Target, a TfoX/Sxy family protein from Actinomycetes: MGDDTADRIRAMLPVPWREKAMFGGLSFMVDDKMLLNVRRGGDLLVRVDPERSEKLVAEHGVAVAEMGAGRSMGPSWLTVPAEQFAGDEQLRVWLDEALAFNRQAVAHPRRRR

Starting design, a 70-residue minibinder: QNLFALAESDEEFVELRIEAYDIVEKNGVDPSGPEFKAAKTDDEYNALLNKKLLQYEDEFIRAYEARLAQ

Predicted starting complex, target first:
């Protein structure tokens, strides 16, 4: 835990969670699904509703995350720079986005056809 | 060998990585341990994760296929 970002998230999350080392950072897992990851560089990796992705990218100037070698993680995964959650109200916006999708993520399971 | 090449979409690529962490952890690999801490880039992390995962390839493939069946 290299900074206060994880502590801020622990103080603000209104639901039970677990923490796991993933992606070179610290993932917060809610209901056994990844909510977000605090990256070792201080950015957040936030899981959001893919239908809201373009609006959030445009509104906040954030980007769809990449996972090495320029590989996109897809529209549900946004990299949020530290300046976009510097204040607690800003951080709550991202927590609310992530929590909203986390509640409905079970409604979009991949199924074989 | 790159087990993550199984992904058919960017979302599956992420789910495969999450599954990989679960598999290696239950088999005693520590993604917060010194070997992973030495990795400086996403590419180095991904290569190390894949190297560990290859030792549990059958378990990984079964878990991935079970997830797809949901």
């Amino acid at each position: 835990m290299g900074d206060d970002t994880a502590d801020r998230i622990r103080a603000m999350l209104p639901v039970p969670w677990r923490e796991k080392a993933m992606f070179g950072g610290l993932s917060f897992m809610v209901d056994d699904k990844m909510l977000l990851n605090v990256r070792r560089g201080g950015d957040l990796l936030v899981r959001v509703d893919p239908e809201r992705s373009e609006k959030l990218v445009a509104e906040h100037g954030v980007a769809v995350a990449e996972m090495g070698a320029g590989r996109s993680m897809g529209p549900s995964w946004l990299t949020v720079p530290a300046e976009q959650f510097a204040g607690d109200e800003q951080l709550r916006v991202w927590l609310d986005e992530a929590l909203a999708f986390n509640r409905q993520a079970v409604a979009h399971p991949r199924r074989r056809r | 060998q790159n087990l993550f090449a199984l992904a058919e979409s960017d979302e599956e690529f992420v789910e495969l990585r999450i599954e990989a962490y679960d598999i290696v952890e239950k088999n005693g690999v520590d993604p917060s341990g010194p070997e992973f801490k030495a990795a400086k880039t996403d590419d180095e992390y991904n290569a190390l994760l894949n190297k560990k995962l290859l030792q549990y390839e059958d378990e990984f493939i079964r878990a991935y296929e079970a997830r797809l069946a949901q």

The site combines target strand residues, including Lys20, Met22, Arg39 and Trp77, with the loop carrying Phe23 and the loop running from Glu66 to Pro75. It mixes hydrophobic and positively charged side chains, and the binder meets it mainly with helices 1 and 3. All structures and effects here are computed, not measured, by comparing modelled interfaces. Each mutant is judged against the baseline, the best design up to that point.

The first mutant is R17L+S32G. Binder Arg17, in helix 1, lies against target Phe23 and Met67, while loop residue Ser32 grazes target Ala21. Predicted binding is much stronger, and this becomes the baseline. Leu17 keeps the Phe23 contact but not the one to Met67, and Gly32 still only grazes Ala21. Leucine plausibly suits this greasy patch better than a long, charged side chain, though the glycine may contribute too.

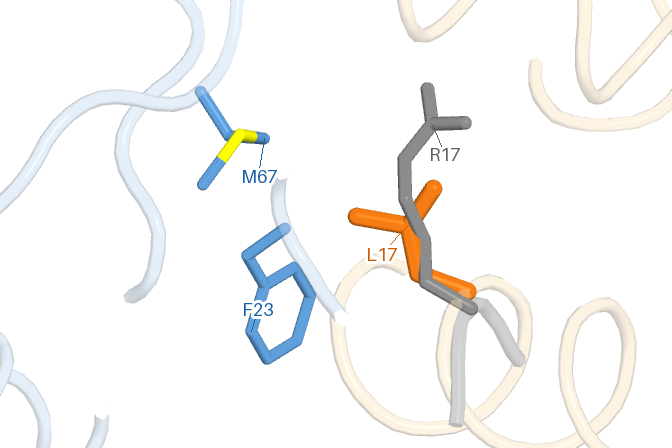
R17L beside target Phe23 and Met67, with the old side chain in gray, the new one in orange and target residues in blue. The close-ups each come from a single predicted structure, whose polar contacts are dashed; the text follows the consensus of the predictions, so the two can differ.

In Y21W+A66S, the binder's Tyr21 (helix 1) starts out resting on target Met22 and Phe23 and hydrogen bonding to the Phe23 backbone. Its Ala66 (helix 3) has no lasting contact. The mutant ranks lower. Trp21 retains only Met22, and binder Ala39 loses a backbone hydrogen bond to target Arg40. The larger ring probably cannot reproduce tyrosine's fit.

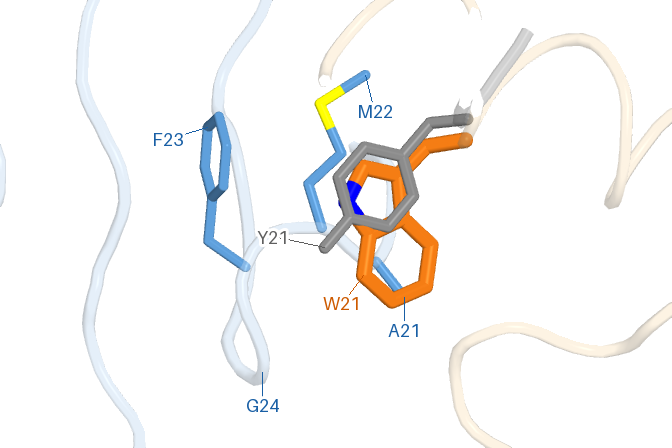
Y21W with target Ala21, Met22, Phe23 and Gly24.

L17I+R67K changes the binder leucine on target Phe23 and a helix 3 arginine that hydrogen bonds to target His108. Predicted binding is essentially unchanged, so the baseline stays. Ile17 still meets Phe23, Lys67 lies on target His108 and Pro109, and binder Tyr64 and Leu68 also reach Pro109. Meanwhile binder Tyr21 and Tyr45 stop packing against Phe23, so gains and losses may cancel.

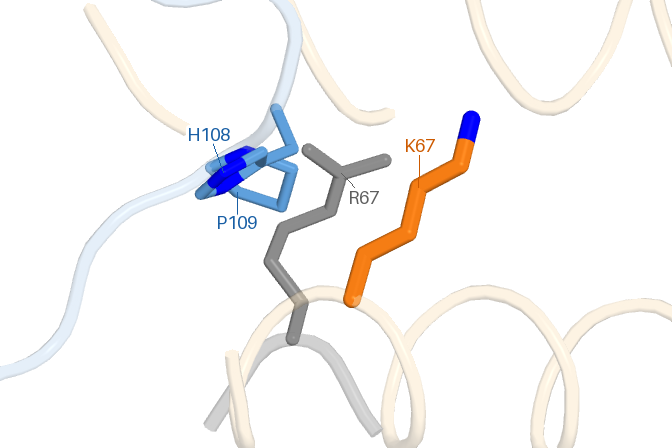
R67K near target His108 and Pro109, with the old binder superimposed on the new pose.

K40Q+D43W replaces binder Lys40, a loop residue that brushes target Arg40, and Asp43 in helix 3, which sits on target Gly68 and Ala69 and hydrogen bonds to the Ala69 backbone. The pair is computed to be unfavorable. Gln40 has no lasting contact, and Trp43 touches only Ala69, without the hydrogen bond. A small acceptor likely suits this stretch of backbone better than a bulky ring.

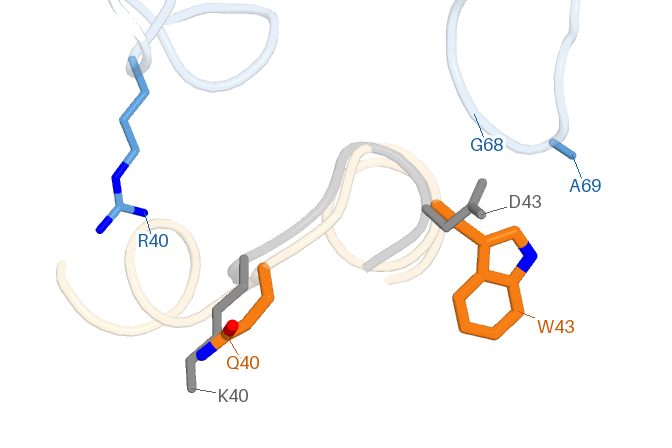
D43W and K40Q with target Arg40, Gly68 and Ala69.

Next is S9W+Y21M+G32W+K37W. Besides Tyr21, it alters binder Ser9 and Gly32 in loops and Lys37 in helix 2, which lightly touch target Arg71, Ala21 and Arg40, respectively. It ranks far lower. The tryptophans all find target surface: Trp9 at Pro109, Trp32 around Ala21 and Trp37 at Arg40. However, Met21 loses both interactions with Phe23, and binder Asp10 loses its polar links to target Arg71 and Ser72. The added bulk may disturb the original fit.

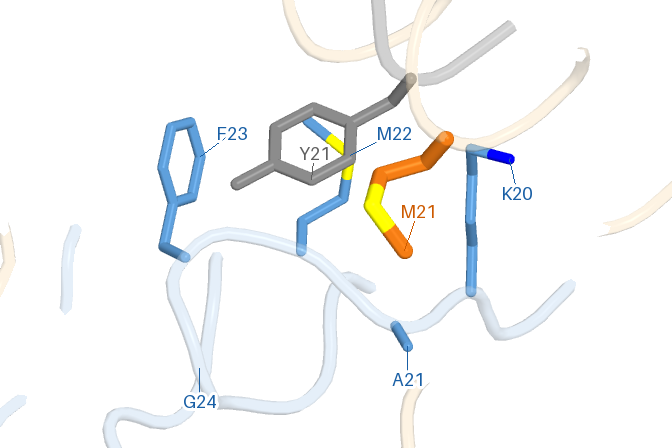
Y21M against target Lys20 through Gly24.

D10G+E11I+E25F+D43I replaces several binder acids. In helix 1, Asp10 pairs with target Arg71 and hydrogen bonds to Ser72, Glu11 skims target Met73 and Pro75, and Glu25 pairs with target Lys20. Asp43 holds the target's Ala69 backbone. Predicted binding is much weaker, and no reliable pose emerges. Stripping so much negative charge from a binder facing a basic site is a plausible cause, but no single mutation can be blamed.

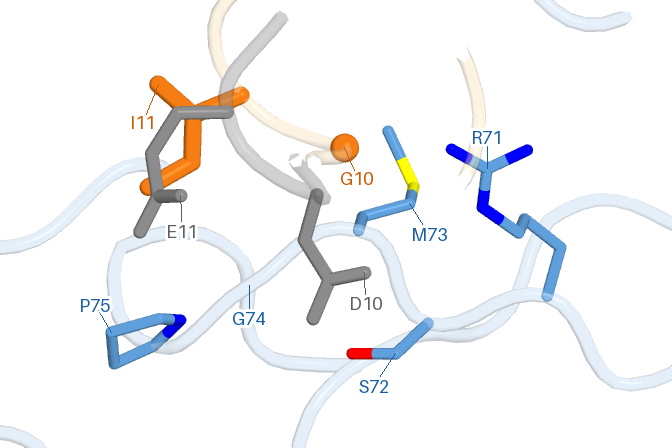
D10G and E11I near target Arg71 through Pro75, with the mutant superimposed on the earlier pose.

D10L+D42E changes Asp10 again, along with binder Asp42 in helix 3, which forms a salt bridge with target Arg39 and leans on Met67. This is computed to be very unfavorable. The model cannot place the binder with confidence, so there are no new contacts to read. Either the leucine or the extra length of glutamate could be responsible.

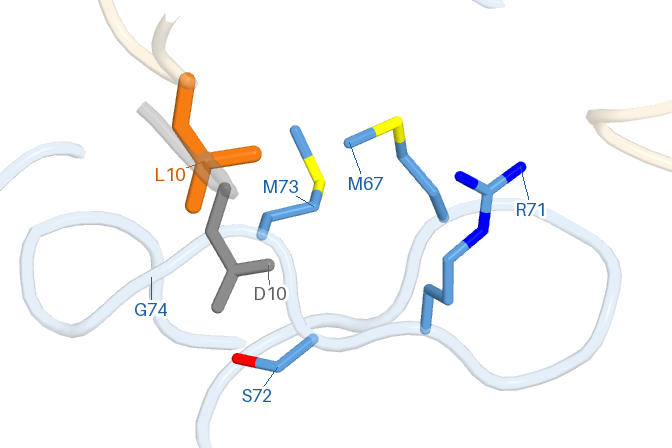
D10L with target Met67 and Arg71 through Gly74.

With K37E+Y45R, the binder residues replaced are the lysine brushing target Arg40 and a helix 3 tyrosine lying on target Phe23 and Gly24. The mutant ranks higher, and both mutations join the baseline. Glu37 still only brushes Arg40. Arg45 keeps the tyrosine's packing but brings a positive charge close to target Arg39, and binder Asp10 loses its hydrogen bond to target Ser72. These contacts don't explain the gain, although an acid near Arg40 may help electrostatically.

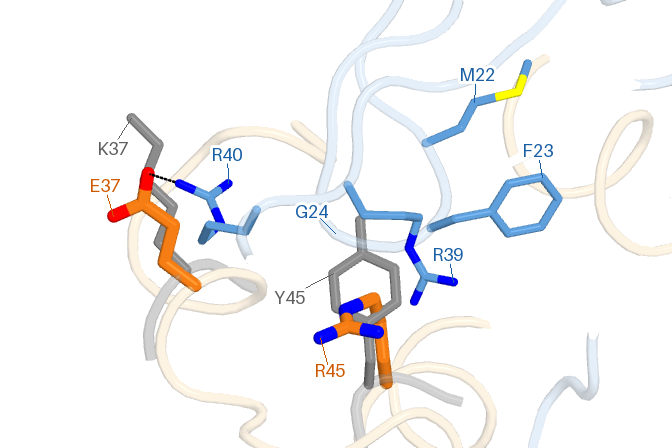
Y45R and K37E with target Phe23, Gly24, Arg39 and Arg40.

E11Y+L17F+Y21E+Q70Y alters binder Leu17 and Tyr21, both on target Phe23, plus Glu11 and the terminal Gln70, which just reach target Met73 and Arg110. Predicted binding becomes much weaker, with no trustworthy pose. My guess is that a charge at position 21 and a larger ring at 17 fit poorly around Phe23.

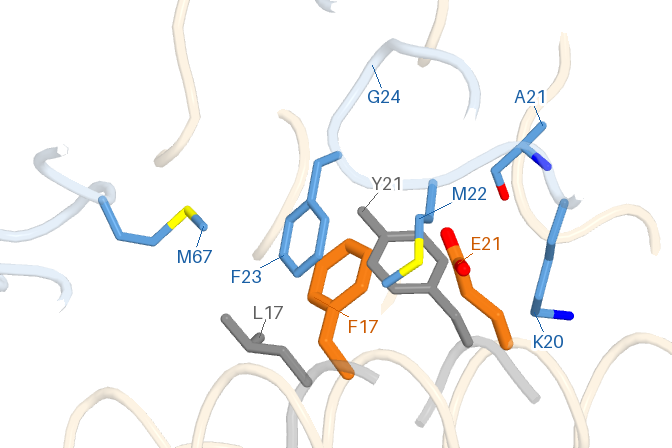
Y21E and L17F with target Met22, Phe23 and Met67.

In D10P+E15Q, binder Asp10 is paired with target Arg71 and touches Ser72. Binder Glu15, in helix 1, paired with target Arg47 in the starting design but now has no steady partner. The ranking holds level, and neither mutation is kept. Pro10 rests on target Met73, Gln15 grazes target His108 and Pro109, and binder Leu17 gains Met67 as Ile18 loses Phe23. The Arg71 salt bridge appears replaceable, perhaps because proline fits the start of a helix and offers packing instead.

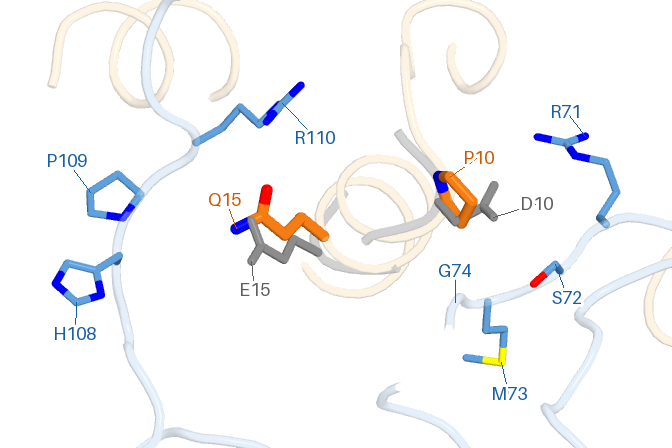
D10P and E15Q with target Arg71, Met73, His108 and Pro109.

L3F+E15Q combines that glutamine with a mutation in the binder's N-terminal loop, where Leu3, like Glu15, makes no lasting contact. Predicted binding stays about the same. Phe3 remains off the target, while Gln15 settles against target Pro109. Position 15 apparently does not need its negative charge.

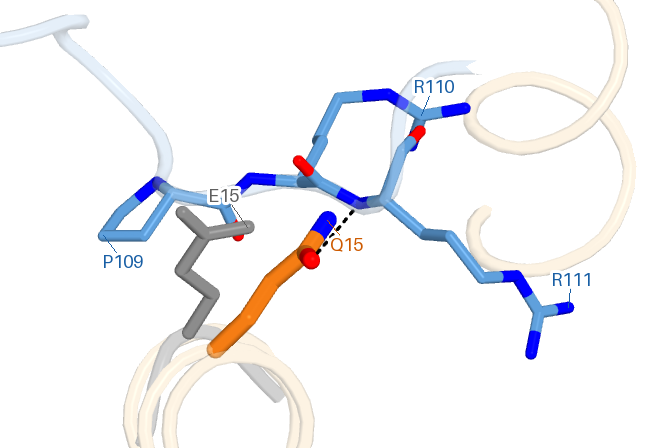
E15Q near target Pro109, Arg110 and Arg111.

P31F+D42A replaces a binder loop proline on target Ala21 and the aspartate paired with target Arg39. The computed effect is strongly unfavorable. Phe31 still contacts Ala21 and Ala42 still contacts Met67, but the salt bridge is gone. That is the clearest suspect, although losing proline could also loosen the loop.

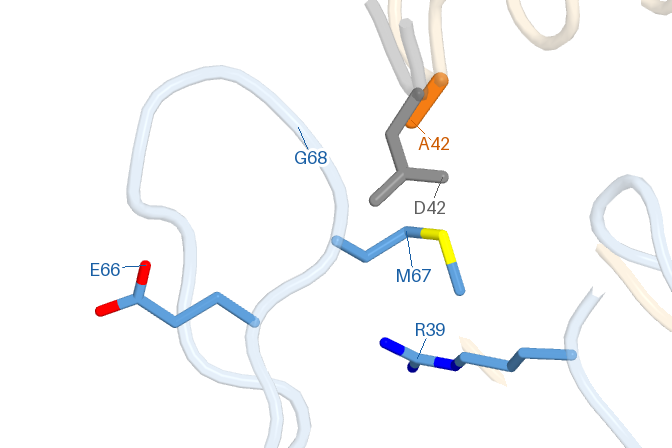
D42A with target Arg39 and Glu66 through Gly68.

F13W+D42V takes the same aspartate together with binder Phe13, which lies on target Met67 and Arg71 from helix 1. This one ranks lower. Trp13 keeps both partners, Val42 packs against target Met67 and Gly68, and binder Glu15 regains target Arg47. The Arg39 salt bridge is again missing, and the new contacts may only partly make up for it.

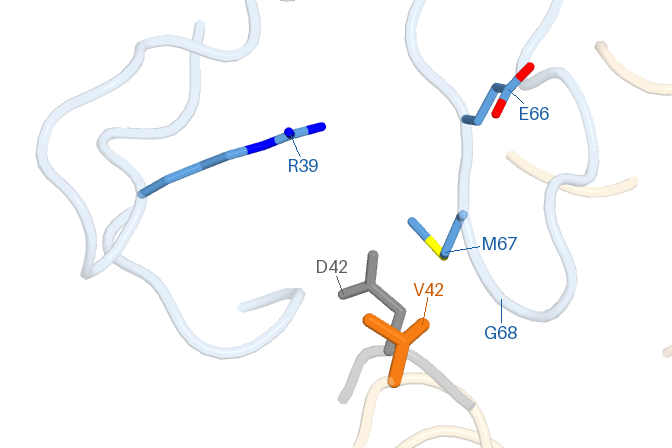
D42V with target Arg39, Met67 and Gly68.

Y21Q+Q70L changes the binder tyrosine on target Met22 and Phe23 and the terminal glutamine near target Arg110. The result is much weaker predicted binding. Leu70 has no steady contact, while Gln21 hydrogen bonds to the target backbone at Ala21 and Phe23 and still touches Met22. Elsewhere, binder Asp10, Ile18 and Pro31 lose target Arg71, Trp77 and Ala21, respectively. Hydrogen bonding alone seems insufficient at position 21, where tyrosine's shape may help seat its neighbors.

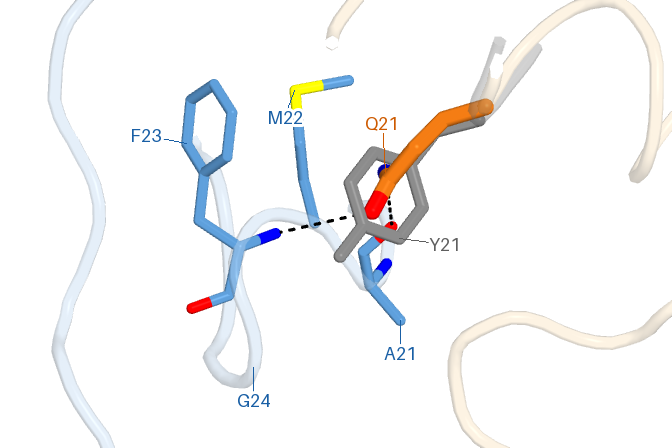
Y21Q with target Ala21 through Gly24.

D10P+R45L+N46I+I61L removes the binder's salt bridge to target Arg71 and changes helix 3, where Arg45 covers target Phe23 and Gly24, Asn46 skims target Met67, and Ile61 has no steady contact. The computed effect is neutral, and the baseline stands. Pro10 again finds Met73, Leu45 keeps only Gly24, Ile46 packs against Met67, and binder Glu15 pairs with target Arg47. Arginine is apparently not essential at 45, at least with these accompanying changes.

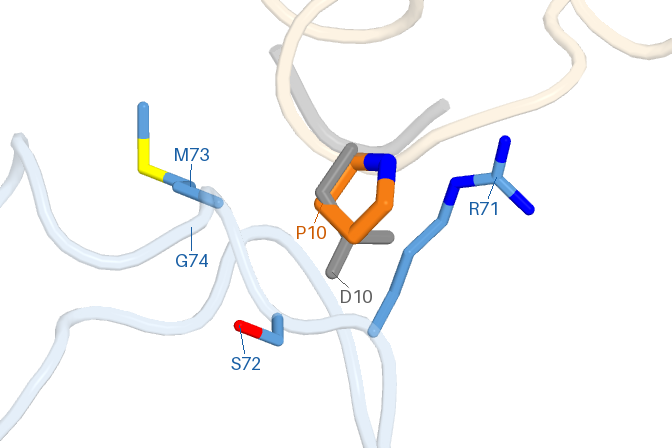
D10P with target Arg71 through Gly74.

E11L+E15R replaces helix 1 glutamates with little direct role: binder Glu11 grazes target Met73, and Glu15 has no steady partner. The mutant falls below the baseline. Neither new side chain holds onto the target, so contacts don't explain the drop. Since glutamine is tolerated at 15, the larger shift toward positive charge may be what this basic surface disfavors.

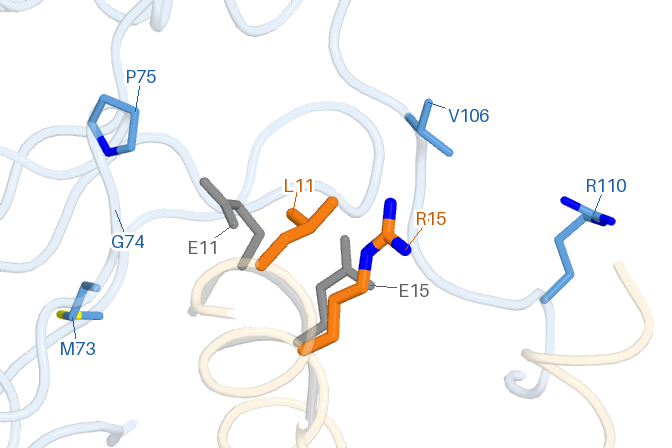
E15R and E11L with target Met73, Pro75, Val106 and Arg110.

D10L+I18Y+P31A+R45E includes binder Ile18, which helix 1 sets against target Met22, Phe23 and Trp77. The other residues replaced contact target Arg71 and Ser72 (Asp10), Ala21 (Pro31), and Phe23 and Gly24 (Arg45). It ranks far lower. Tyr18 keeps Met22 and reaches target Met29 but loses Phe23 and Trp77, and Leu10 retains only Ser72. Glu45 leaves Phe23 too, while pairing with target Arg40 and hydrogen bonding to the Gly24 backbone. Those polar gains probably cannot offset the disrupted hydrophobic center.

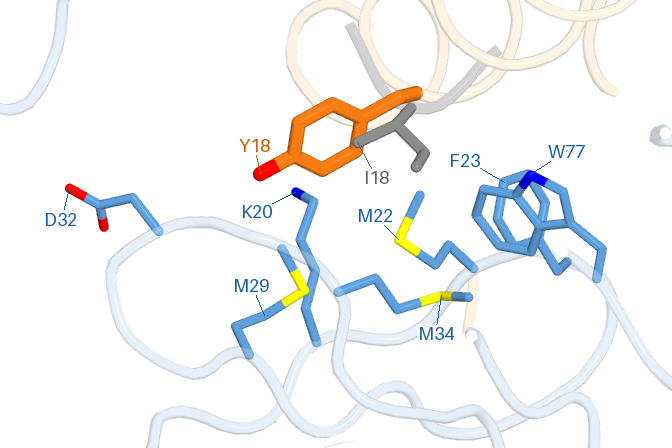
I18Y with target Met22, Phe23, Met29 and Trp77.

V14I+E15H+D42E+R67L changes binder Val14, on target Met73 and Trp77 in helix 1, and Asp42, paired with target Arg39. Binder Glu15 and Arg67 currently have no steady partners. This combination is computed to be very unfavorable. Yet Ile14 adds target Phe23, His15 and Leu67 both reach target His108, and Glu42 keeps the salt bridge, so the contacts offer no clear explanation. Both mutants containing D42E do badly, hinting that side chain length matters there as well as charge.

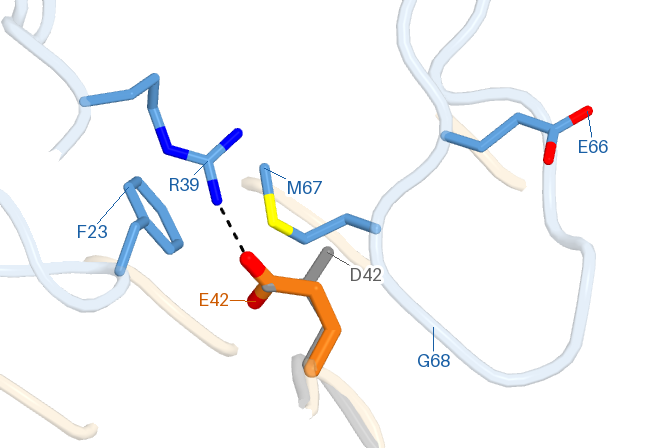
D42E with target Phe23, Arg39 and Met67.

D10P+K52H+Y56F+Y64R replaces the binder aspartate at target Arg71 and Ser72, plus helix 3 residues with no lasting target contact. Predicted binding is stronger, making this the new baseline. Pro10 sits on target Met73, while His52, Phe56 and Arg64 stay off the target. Binder Glu15 gains a hydrogen bond to target His108 and Leu17 gains Met67, though Ile18 loses Trp77. Earlier D10P mutants are neutral, so the helix 3 mutations may help indirectly, but none is tested alone.

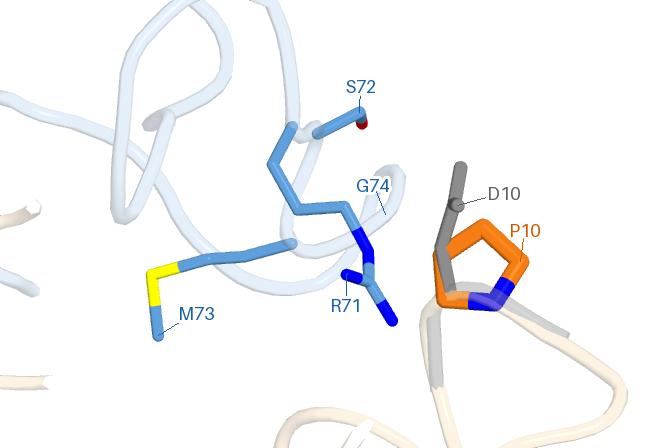
D10P beside target Arg71, Ser72, Met73 and Gly74.

That mutant is the best design overall. It carries D10P+R17L+S32G+K37E+Y45R+K52H+Y56F+Y64R, ranks far above the start and has a confidently predicted interface.

Final sequence: QNLFALAESPEEFVELLIEAYDIVEKNGVDPGGPEFEAAKTDDERNALLNKHLLQFEDEFIRAREARLAQ

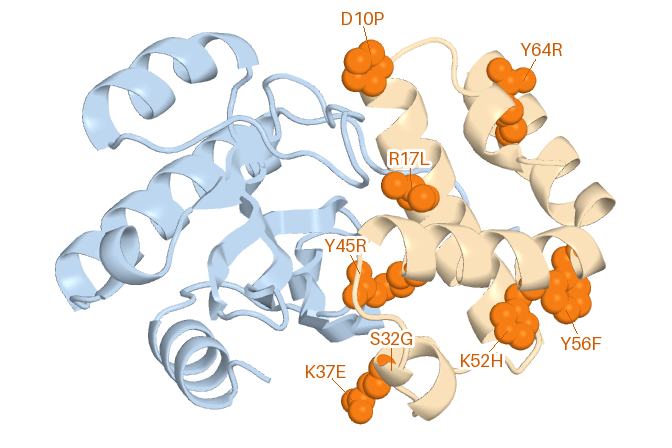
The final complex, with the target in pale blue, the binder in pale orange and side chains that differ from the start as orange spheres.

For this target, the predictions favor a hydrophobic helix face over its Met22, Phe23, Met67, Met73 and Trp77. On the binder, that means Phe13, Val14, leucine or isoleucine at 17, Ile18, and Tyr21, whose ring and hydrogen bond to the target backbone no tested substitute matches. Around that face they favor acids: binder Asp42 for target Arg39, Asp43 for the Ala69 backbone, and the retained Asp22 and Glu25 for Lys20. Binder position 10 accepts aspartate or proline, 15 accepts glutamate or glutamine, and 45 tolerates arginine or leucine.

Most of this evidence comes from combined mutations. With that limit, the predictions argue against replacing binder Tyr21 or Asp42, even swapping the aspartate for glutamate, and against putting large aromatics at 17, 18 or 43 or stripping several acids from the face that meets this basic site.